Side-chain swaps in a minibinder against a bacterial phosphoglycerate mutase family protein

The target was a bacterial phosphoglycerate mutase family protein, or possibly one domain of it.

Target sequence: MTALFFITHPEVIVDPAIPVGRWRLSPAGIARMQVFSASQTMANVRTIWASSETKAIEAAEILGRQIRAPVNIHAGLGENDRQSTGFLPPAEFEQVADAFFAQPEHSIRGWERALDAQSRILKAFKSITENPHAGDMAIVSHGAVGTLLFCALTGQPISRHFDQPFQGHYWRAPFPDLKPETGWEPIACR

Starting minibinder, 63 residues: MVELSEAELQRVLRSVDSNDIATLRDFLEQRGITSYKAVMAFFDAYGVSKERSDFLWINIKDY

The predicted pose of the binder on its target:
Amino acid sequence: MTALFFITHPEVIVDPAIPVGRWRLSPAGIARMQVFSASQTMANVRTIWASSETKAIEAAEILGRQIRAPVNIHAGLGENDRQSTGFLPPAEFEQVADAFFAQPEHSIRGWERALDAQSRILKAFKSITENPHAGDMAIVSHGAVGTLLFCALTGQPISRHFDQPFQGHYWRAPFPDLKPETGWEPIACR
Amino acid sequence: MVELSEAELQRVLRSVDSNDIATLRDFLEQRGITSYKAVMAFFDAYGVSKERSDFLWINIKDY
Repeated sequence: MTALFFITHPEVIVDPAIPVGRWRLSPAGIARMQVFSASQTMANVRTIWASSETKAIEAAEILGRQIRAPVNIHAGLGENDRQSTGFLPPAEFEQVADAFFAQPEHSIRGWERALDAQSRILKAFKSITENPHAGDMAIVSHGAVGTLLFCALTGQPISRHFDQPFQGHYWRAPFPDLKPETGWEPIACR
Repeated sequence: MVELSEAELQRVLRSVDSNDIATLRDFLEQRGITSYKAVMAFFDAYGVSKERSDFLWINIKDY
């Protein structure tokens, strides 16, 4: 039975002076993705999709080198649009992120609404999963949209309760139903 | 707050001091200490400065 793996990028180099979509994987993030790409979990992946953000492409390319598969790009896999605030200090970011999930019908400080981000990731997901594909499929994307997609596929209301704990996690959903089997699991334990 | 053995505590505090993000992330996740509030409370309880705590959080959390 083939499966889909929805994967979030691992650790990045945080630089408030650079747009978040251009942040690159840190050395630790690269190492984690290399270990995960070589794992038994990824052993049957033959099809790779990524968002157009630098960190997602870099993570997907690490997997692509390991399994010798090209990376396909879909811009609809991007994180929720946060350009209206840019970089926020940690405490402020967490307050806005809590509100984003808690009030999905409202734009919090100009962010893309959680409801709109969910609709966008669902559309991208359906477009990708309807394509003919070889083997297992990997989608390399982001935490907020991955949580929103998880909520939709499991019939749960939007809630930050379902968010990944930290960067670099995945959930697995078997074809054809594409219902996630578990919550977020870390891409590498160490 | 979860009870820690002395060995576990020293390992996590060394991870804080050395910026060992991987060890710290794994420890926090295993203990379910994963929200901003919970992580900041954990750091505060063990004497980690606010500045240090925010630095570590930025390097662990998905932005």

Every structure and every effect on binding described here was computed, and none was measured.

1. The first round made the swap Y36P in the binder's third helix, where Tyr36 lay against the target's Pro90, Ala91 and Glu94. The variant came out far behind in the prediction, so the starting design remained the parent sequence, the one on which further swaps were made. The proline variant could not be placed reliably on the target. Proline lacks both the aromatic ring and a backbone NH, so it may have removed a contact surface and disturbed the helix.

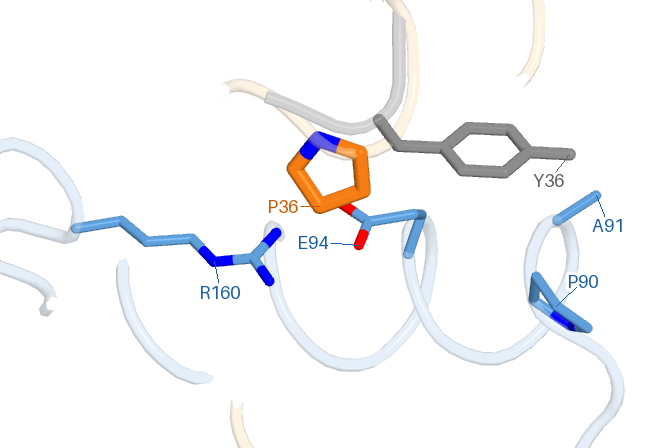
Y36P near target Pro90, Ala91 and Glu94, with the old side chain gray, the new one orange and target residues blue. In every panel, a dashed line is a polar contact in that particular model; the text counts only contacts that most of the models share.

2. Next came D54N, I58A and I60E together, all in the fourth helix. Binder Asp54 had touched target Pro90, Ile58 had touched Val14 and Pro90, and Ile60 had rested on Phe166 while its backbone hydrogen-bonded to Gln167. The combination was predicted to be strongly deleterious, and no dependable binding arrangement emerged. A carboxylate beside the nonpolar Phe166 was a plausible cause, but the swaps could not be judged separately.

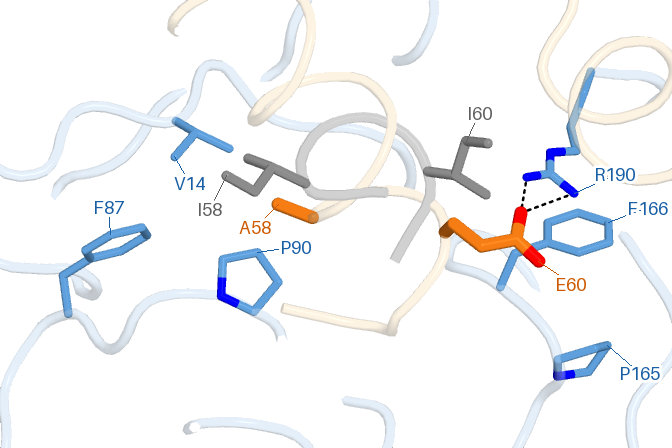
I58A and I60E with target Val14, Phe87, Pro90 and Phe166.

3. Y63Q changed the binder's last residue, whose ring had contacted the target's Trp23, Phe87 and Phe93 and whose backbone had hydrogen-bonded to Arg82. This swap came out ahead in the prediction and entered the parent sequence. Gln63 kept those contacts except Trp23, and it also reached target Leu88, hydrogen-bonding to its backbone. Binder Asp62 gained a backbone hydrogen bond to target Gln167. The amide probably suited a site that offered a polar backbone group among its aromatic rings.

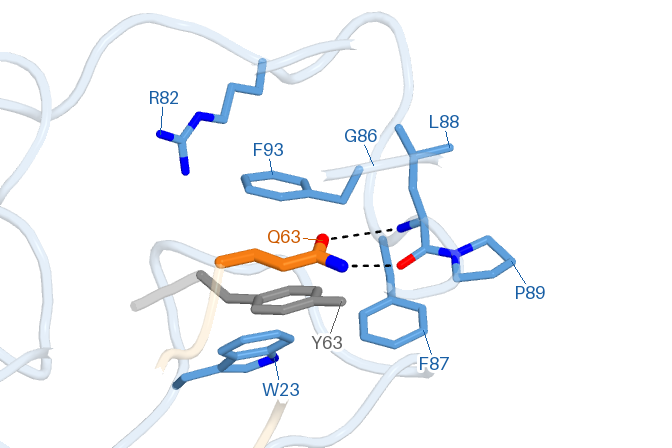
Y63Q among target Trp23, Arg82, Phe87, Leu88 and Phe93.

4. I60L exchanged one isomer for another where the binder's fourth helix met target Phe166 and Gln167. It was predicted to be beneficial and was carried forward. Leu60 still lay against Phe166, with a main-chain hydrogen bond to the backbone of Gln167. Binder Val39 now reached Phe166 too, and binder Asp62 formed a salt bridge with target Lys55. Moving the side chain's branch point away from the backbone may have let the binder settle more closely around the ring.

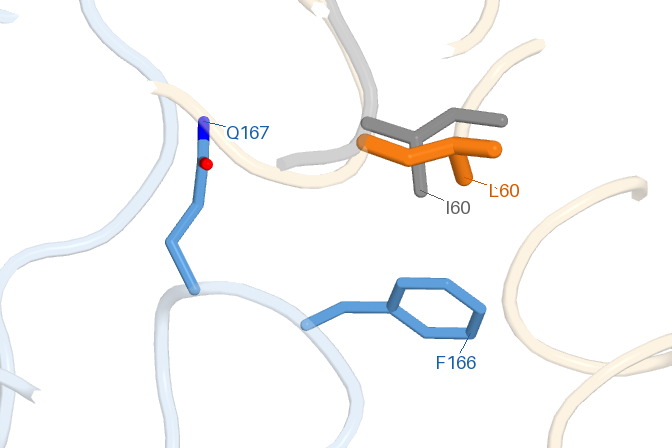
I60L beside target Phe166 and Gln167.

5. In the second helix, T23S removed a methyl group from a threonine that hydrogen-bonded to target Arg190. The prediction was neutral, and the parent sequence stayed as it was. Ser23 made no lasting contact with the target, suggesting that the hydrogen bond had contributed little.

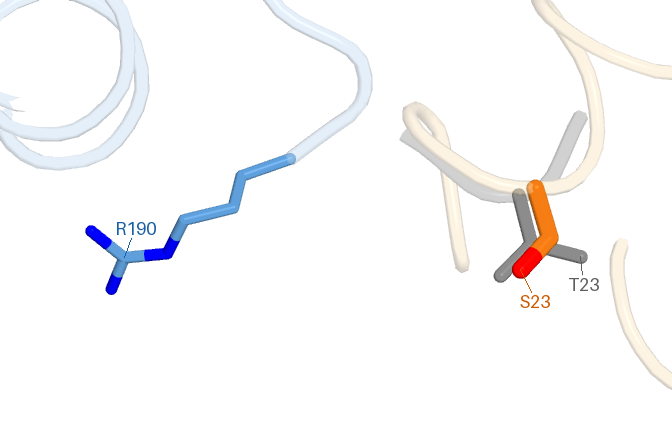
T23S next to target Arg190.

6. D54E lengthened the acidic side chain that leaned on target Pro90 from the fourth helix. The variant came out about level in the prediction and was not kept. Glu54 touched the same proline, so the extra methylene apparently found room but no useful new partner.

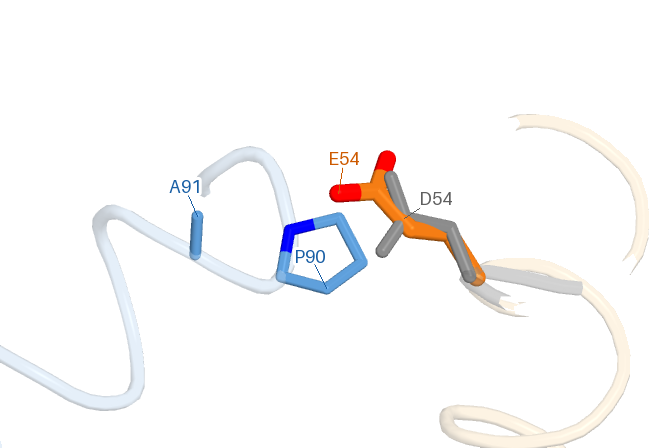
D54E with target Pro90 and Ala91.

7. Y36S put a small polar residue in place of the ring that covered target Pro90, Ala91 and Glu94. In the prediction it fell behind the parent sequence. Ser36 reached only Glu94. The likely cost was lost coverage of this target helix, since serine offered a hydroxyl but little surface.

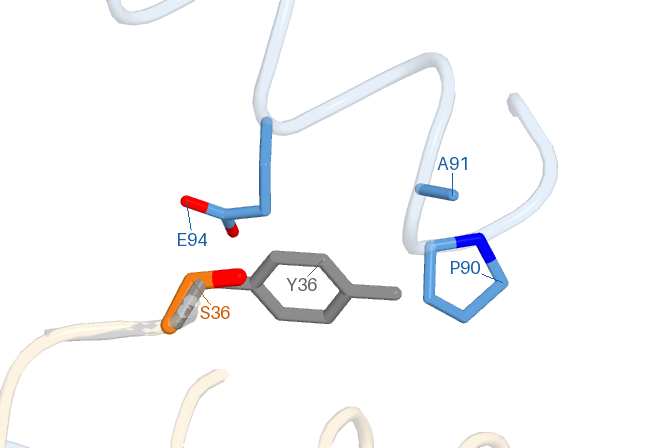
Y36S facing target Pro90, Ala91 and Glu94.

8. I58V shortened a fourth-helix side chain that sat against the target's nonpolar patch around Val14 and Pro90. This swap was predicted to be neutral and was set aside. Val58 contacted target Val14 and Phe87, and binder Tyr36 gained a hydrogen bond to the backbone of target Ala91. The patch seemed not to require the full bulk of isoleucine.

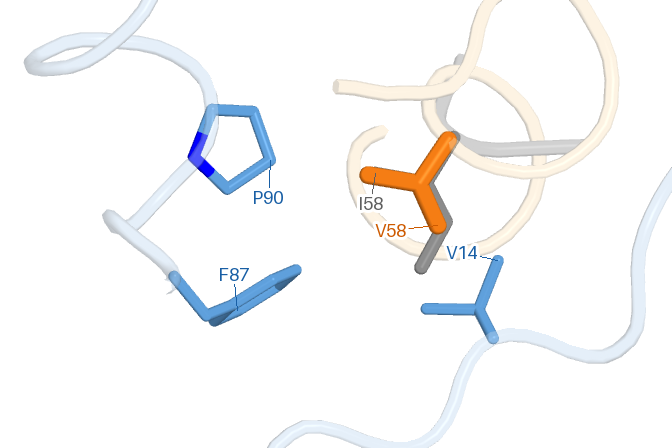
I58V near target Val14, Phe87 and Pro90.

9. R25N replaced an arginine in the binder's second helix. On the target, Arg25 had formed a salt bridge with Glu11, lain against Phe166 and the like-charged Arg32, and hydrogen-bonded to the backbones of Ala188 and Cys189. The predicted effect was strongly deleterious, and the modelled complex was too uncertain for its contacts to be read. Short and uncharged, asparagine presumably could not span those partners.

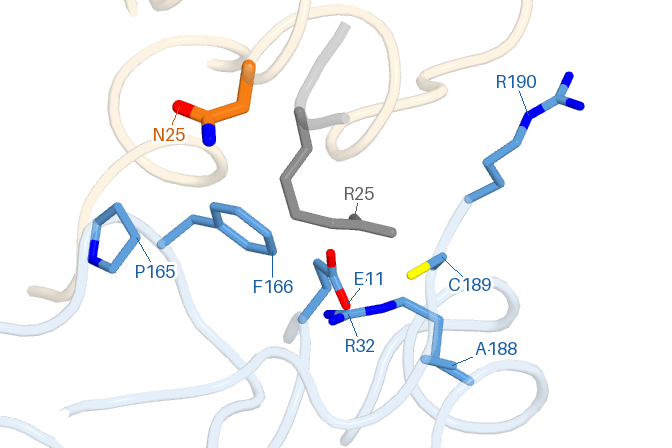
R25N with target Glu11, Arg32, Phe166, Ala188 and Cys189.

10. Y36F removed only the hydroxyl from the binder tyrosine facing target Pro90, Ala91 and Glu94. The prediction showed essentially no change, and tyrosine stayed in the parent sequence. Phe36 kept the same partners, while binder Trp57 picked up contact with Pro90. Taken with the serine and proline variants, this pointed to the ring as the useful part of Tyr36.

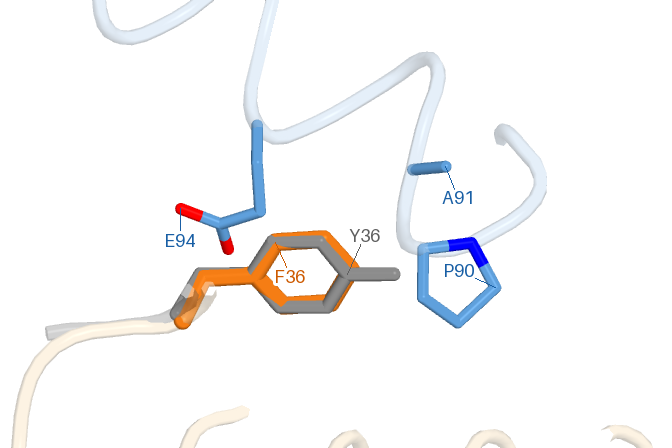
Y36F alongside target Pro90, Ala91 and Glu94.

11. This round combined R25V, E29D and I33L. Binder Arg25 had held its network around target Glu11 and Phe166, Glu29 in the same helix had touched target Pro165 and hydrogen-bonded to His169, and the binder's loop residue Ile33 had only grazed Phe166. The variant finished far behind in the prediction. Val25 retained just Phe166, Asp29 lost the hydrogen bond and scarcely reached the target, and Leu33 remained peripheral. Shortening the two charged side chains probably explained the loss, though their shares were unknown.

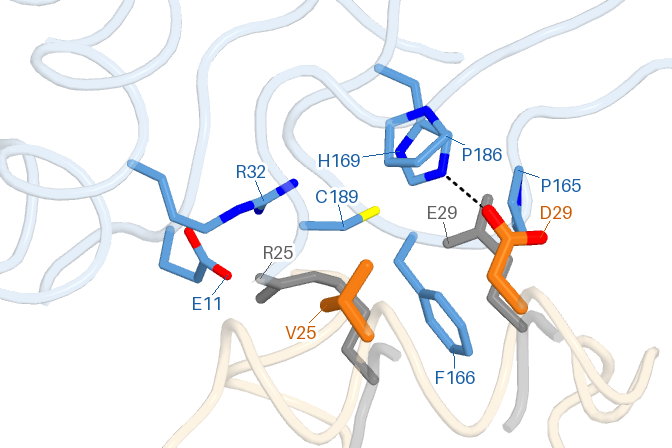
R25V and E29D with target Glu11, Pro165, Phe166 and His169.

12. T23R placed a long, positive side chain where the binder's threonine had hydrogen-bonded to target Arg190. It was predicted to be neutral and was not adopted. Arg23 found no stable partner on the target. Binder Asp26 gained a hydrogen bond to the Arg190 backbone, and binder Tyr36 slipped off target Pro90. As with serine, the side chain at position 23 appeared to matter little.

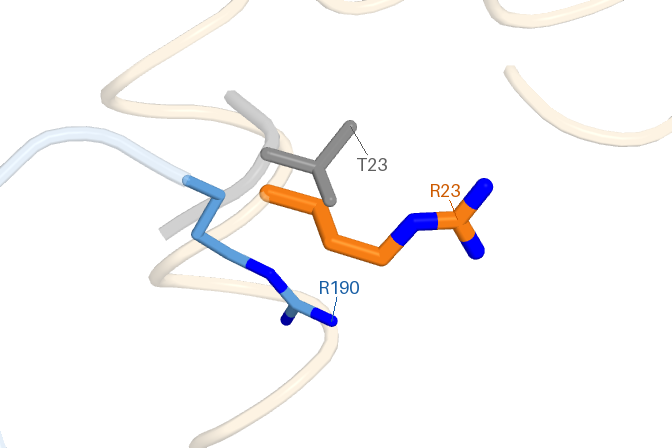
T23R beside target Arg190.

13. V39I added one carbon to the third-helix valine that touched target Phe166. The prediction put this variant far behind the parent sequence. Ile39 still touched the ring, while binder Asp62 lost its salt bridge with target Lys55 and gained a hydrogen bond to Gln167. These changes did not readily explain so large an effect, although crowding around Phe166 was one possibility.

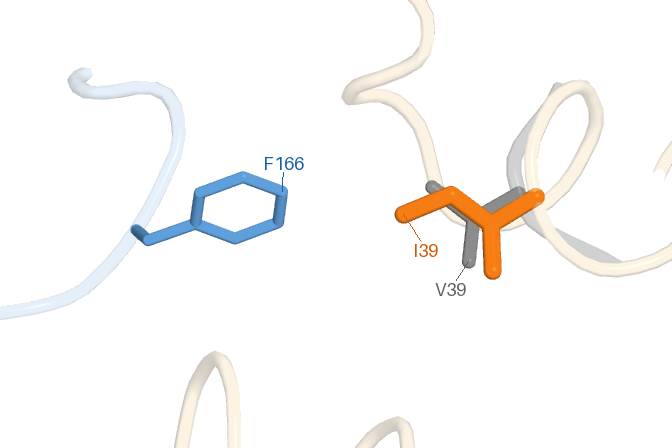
V39I next to target Phe166.

14. D26K, Y36K and K61E altered three charges at once. Binder Asp26 had brushed target Cys189, and Tyr36 had covered target Pro90, Ala91 and Glu94. Binder Lys61, close to target Arg160, had formed a salt bridge with Asp163, hydrogen-bonded to the Gln164 backbone and touched Phe166. Together the swaps were predicted to be strongly deleterious, leaving no trustworthy placement for the binder. Losing the ring and setting an acid against Asp163 could both have contributed, but this round did not separate them.

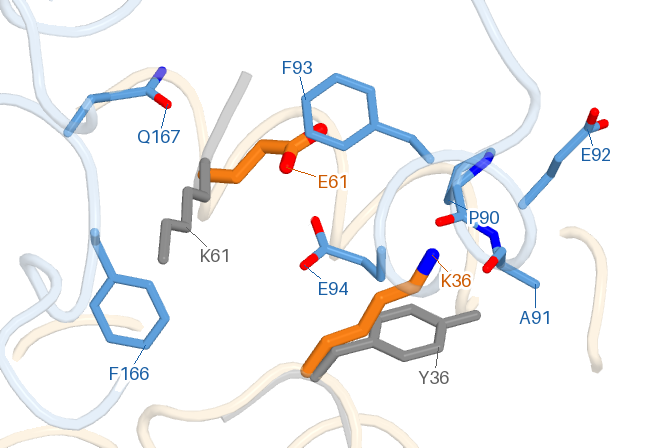
K61E and Y36K, laid onto the earlier design's pose, with target Pro90, Ala91, Glu94, Phe166 and Gln167.

15. R25K exchanged one positive residue for another at the binder position linking target Glu11, Arg32, Phe166, Ala188 and Cys189. Lysine came out behind in the prediction. It kept the Glu11 salt bridge and the Phe166 contact, but hydrogen-bonded to the backbone of target Gln167 in place of Ala188 and Cys189. Binder Ala22 and Asp26 gained polar contacts with Arg32, whereas binder Val39 lost Phe166. Charge alone thus seemed insufficient, perhaps because arginine's broad guanidinium group could bridge partners that lysine could not.

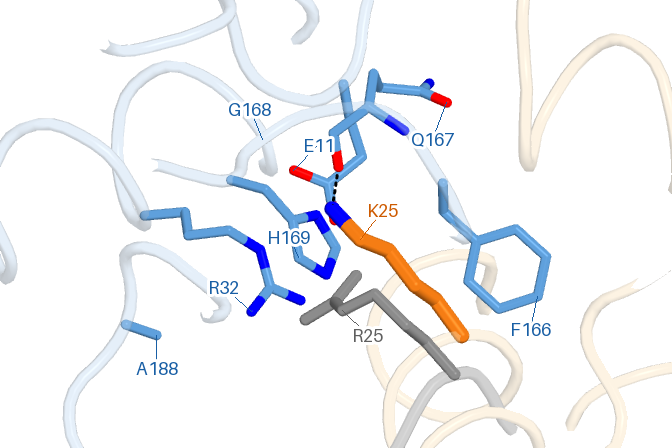
R25K among target Glu11, Arg32, Phe166, Gln167 and Ala188.

16. Q10R, D44K and D62G were made together. Binder Gln10 and Asp44, in the first and third helices, had no persistent target contacts, while Asp62 in the tail had touched target Val12, paired with Lys55 and hydrogen-bonded through its backbone to Gln167. The set was predicted to be beneficial and became the parent sequence. Arg10 and Lys44 did not engage the target, Gly62 only skimmed Gln167, and binder Gln63 no longer nestled against target Leu88. The contacts did not explain the gain. A more flexible tail or a more positive net charge might have helped, but no single swap could be credited.

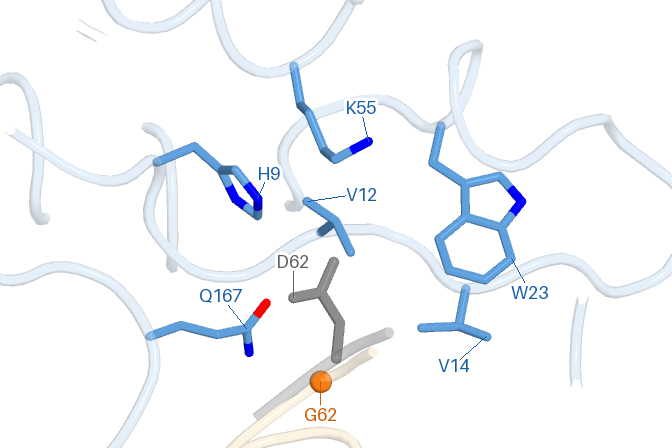
D62G with target Val12, Lys55 and Gln167.

17. I58G removed the fourth-helix side chain that contacted target Val14, Phe87 and Pro90. The variant came out roughly even in the prediction, and the parent sequence kept isoleucine. Gly58 made only a glancing contact with target Gln167, and the backbone of binder Asn19 gained a hydrogen bond to target Arg190. Together with the valine result, this suggested that Ile58 contributed less than its contacts implied.

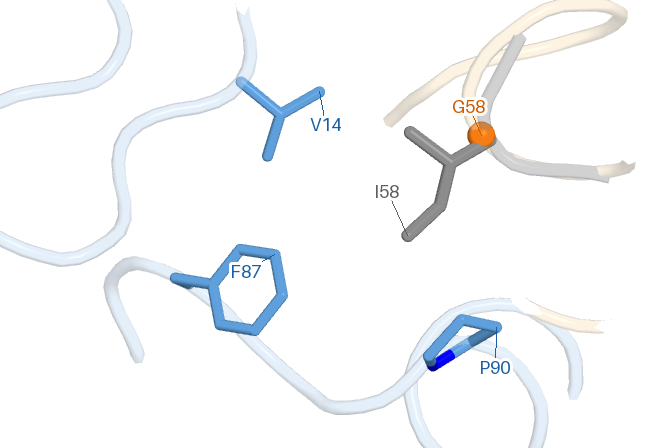
I58G near target Val14, Phe87 and Pro90.

The best design was the one from round 16, carrying Q10R, D44K, I60L, D62G and Y63Q. It came out far ahead of the start in the prediction, with a confidently modelled interface.

Final sequence: MVELSEAELRRVLRSVDSNDIATLRDFLEQRGITSYKAVMAFFKAYGVSKERSDFLWINLKGQ

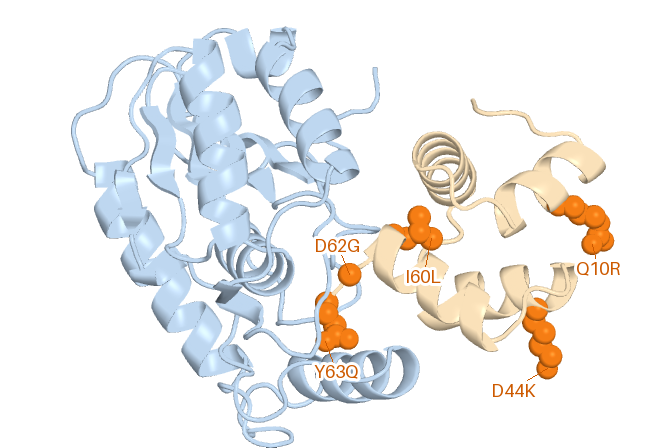
The whole final complex, with the target pale blue, the binder pale orange and side chains that differ from the start as orange spheres.

The predictions favored a binder fitted closely around target Phe166, which was surrounded by binder Arg25, Leu28, Glu29, Thr34, Val39 and Leu60. Shape appeared to matter there, since leucine at 60 and valine at 39 were each preferred to isoleucine. They also favored arginine at 25, paired with target Glu11, an aromatic ring at 36 against target Ala91 and Glu94, and glutamine at 63, bonded to the backbone of target Leu88. The best design retained Glu29 against target His169 and Lys61 against target Asp163, although these binder positions were changed only in combinations. Likewise, binder Arg10, Lys44 and Gly62 were supported only as a set.

Binder positions 23, 54 and 58 tolerated the single swaps tried. The predictions argued against replacing Arg25, even with lysine, removing the ring at 36 or enlarging Val39. Less certainly, they also argued against acidic residues at 60 and 61, beside the target's Phe166 and Asp163.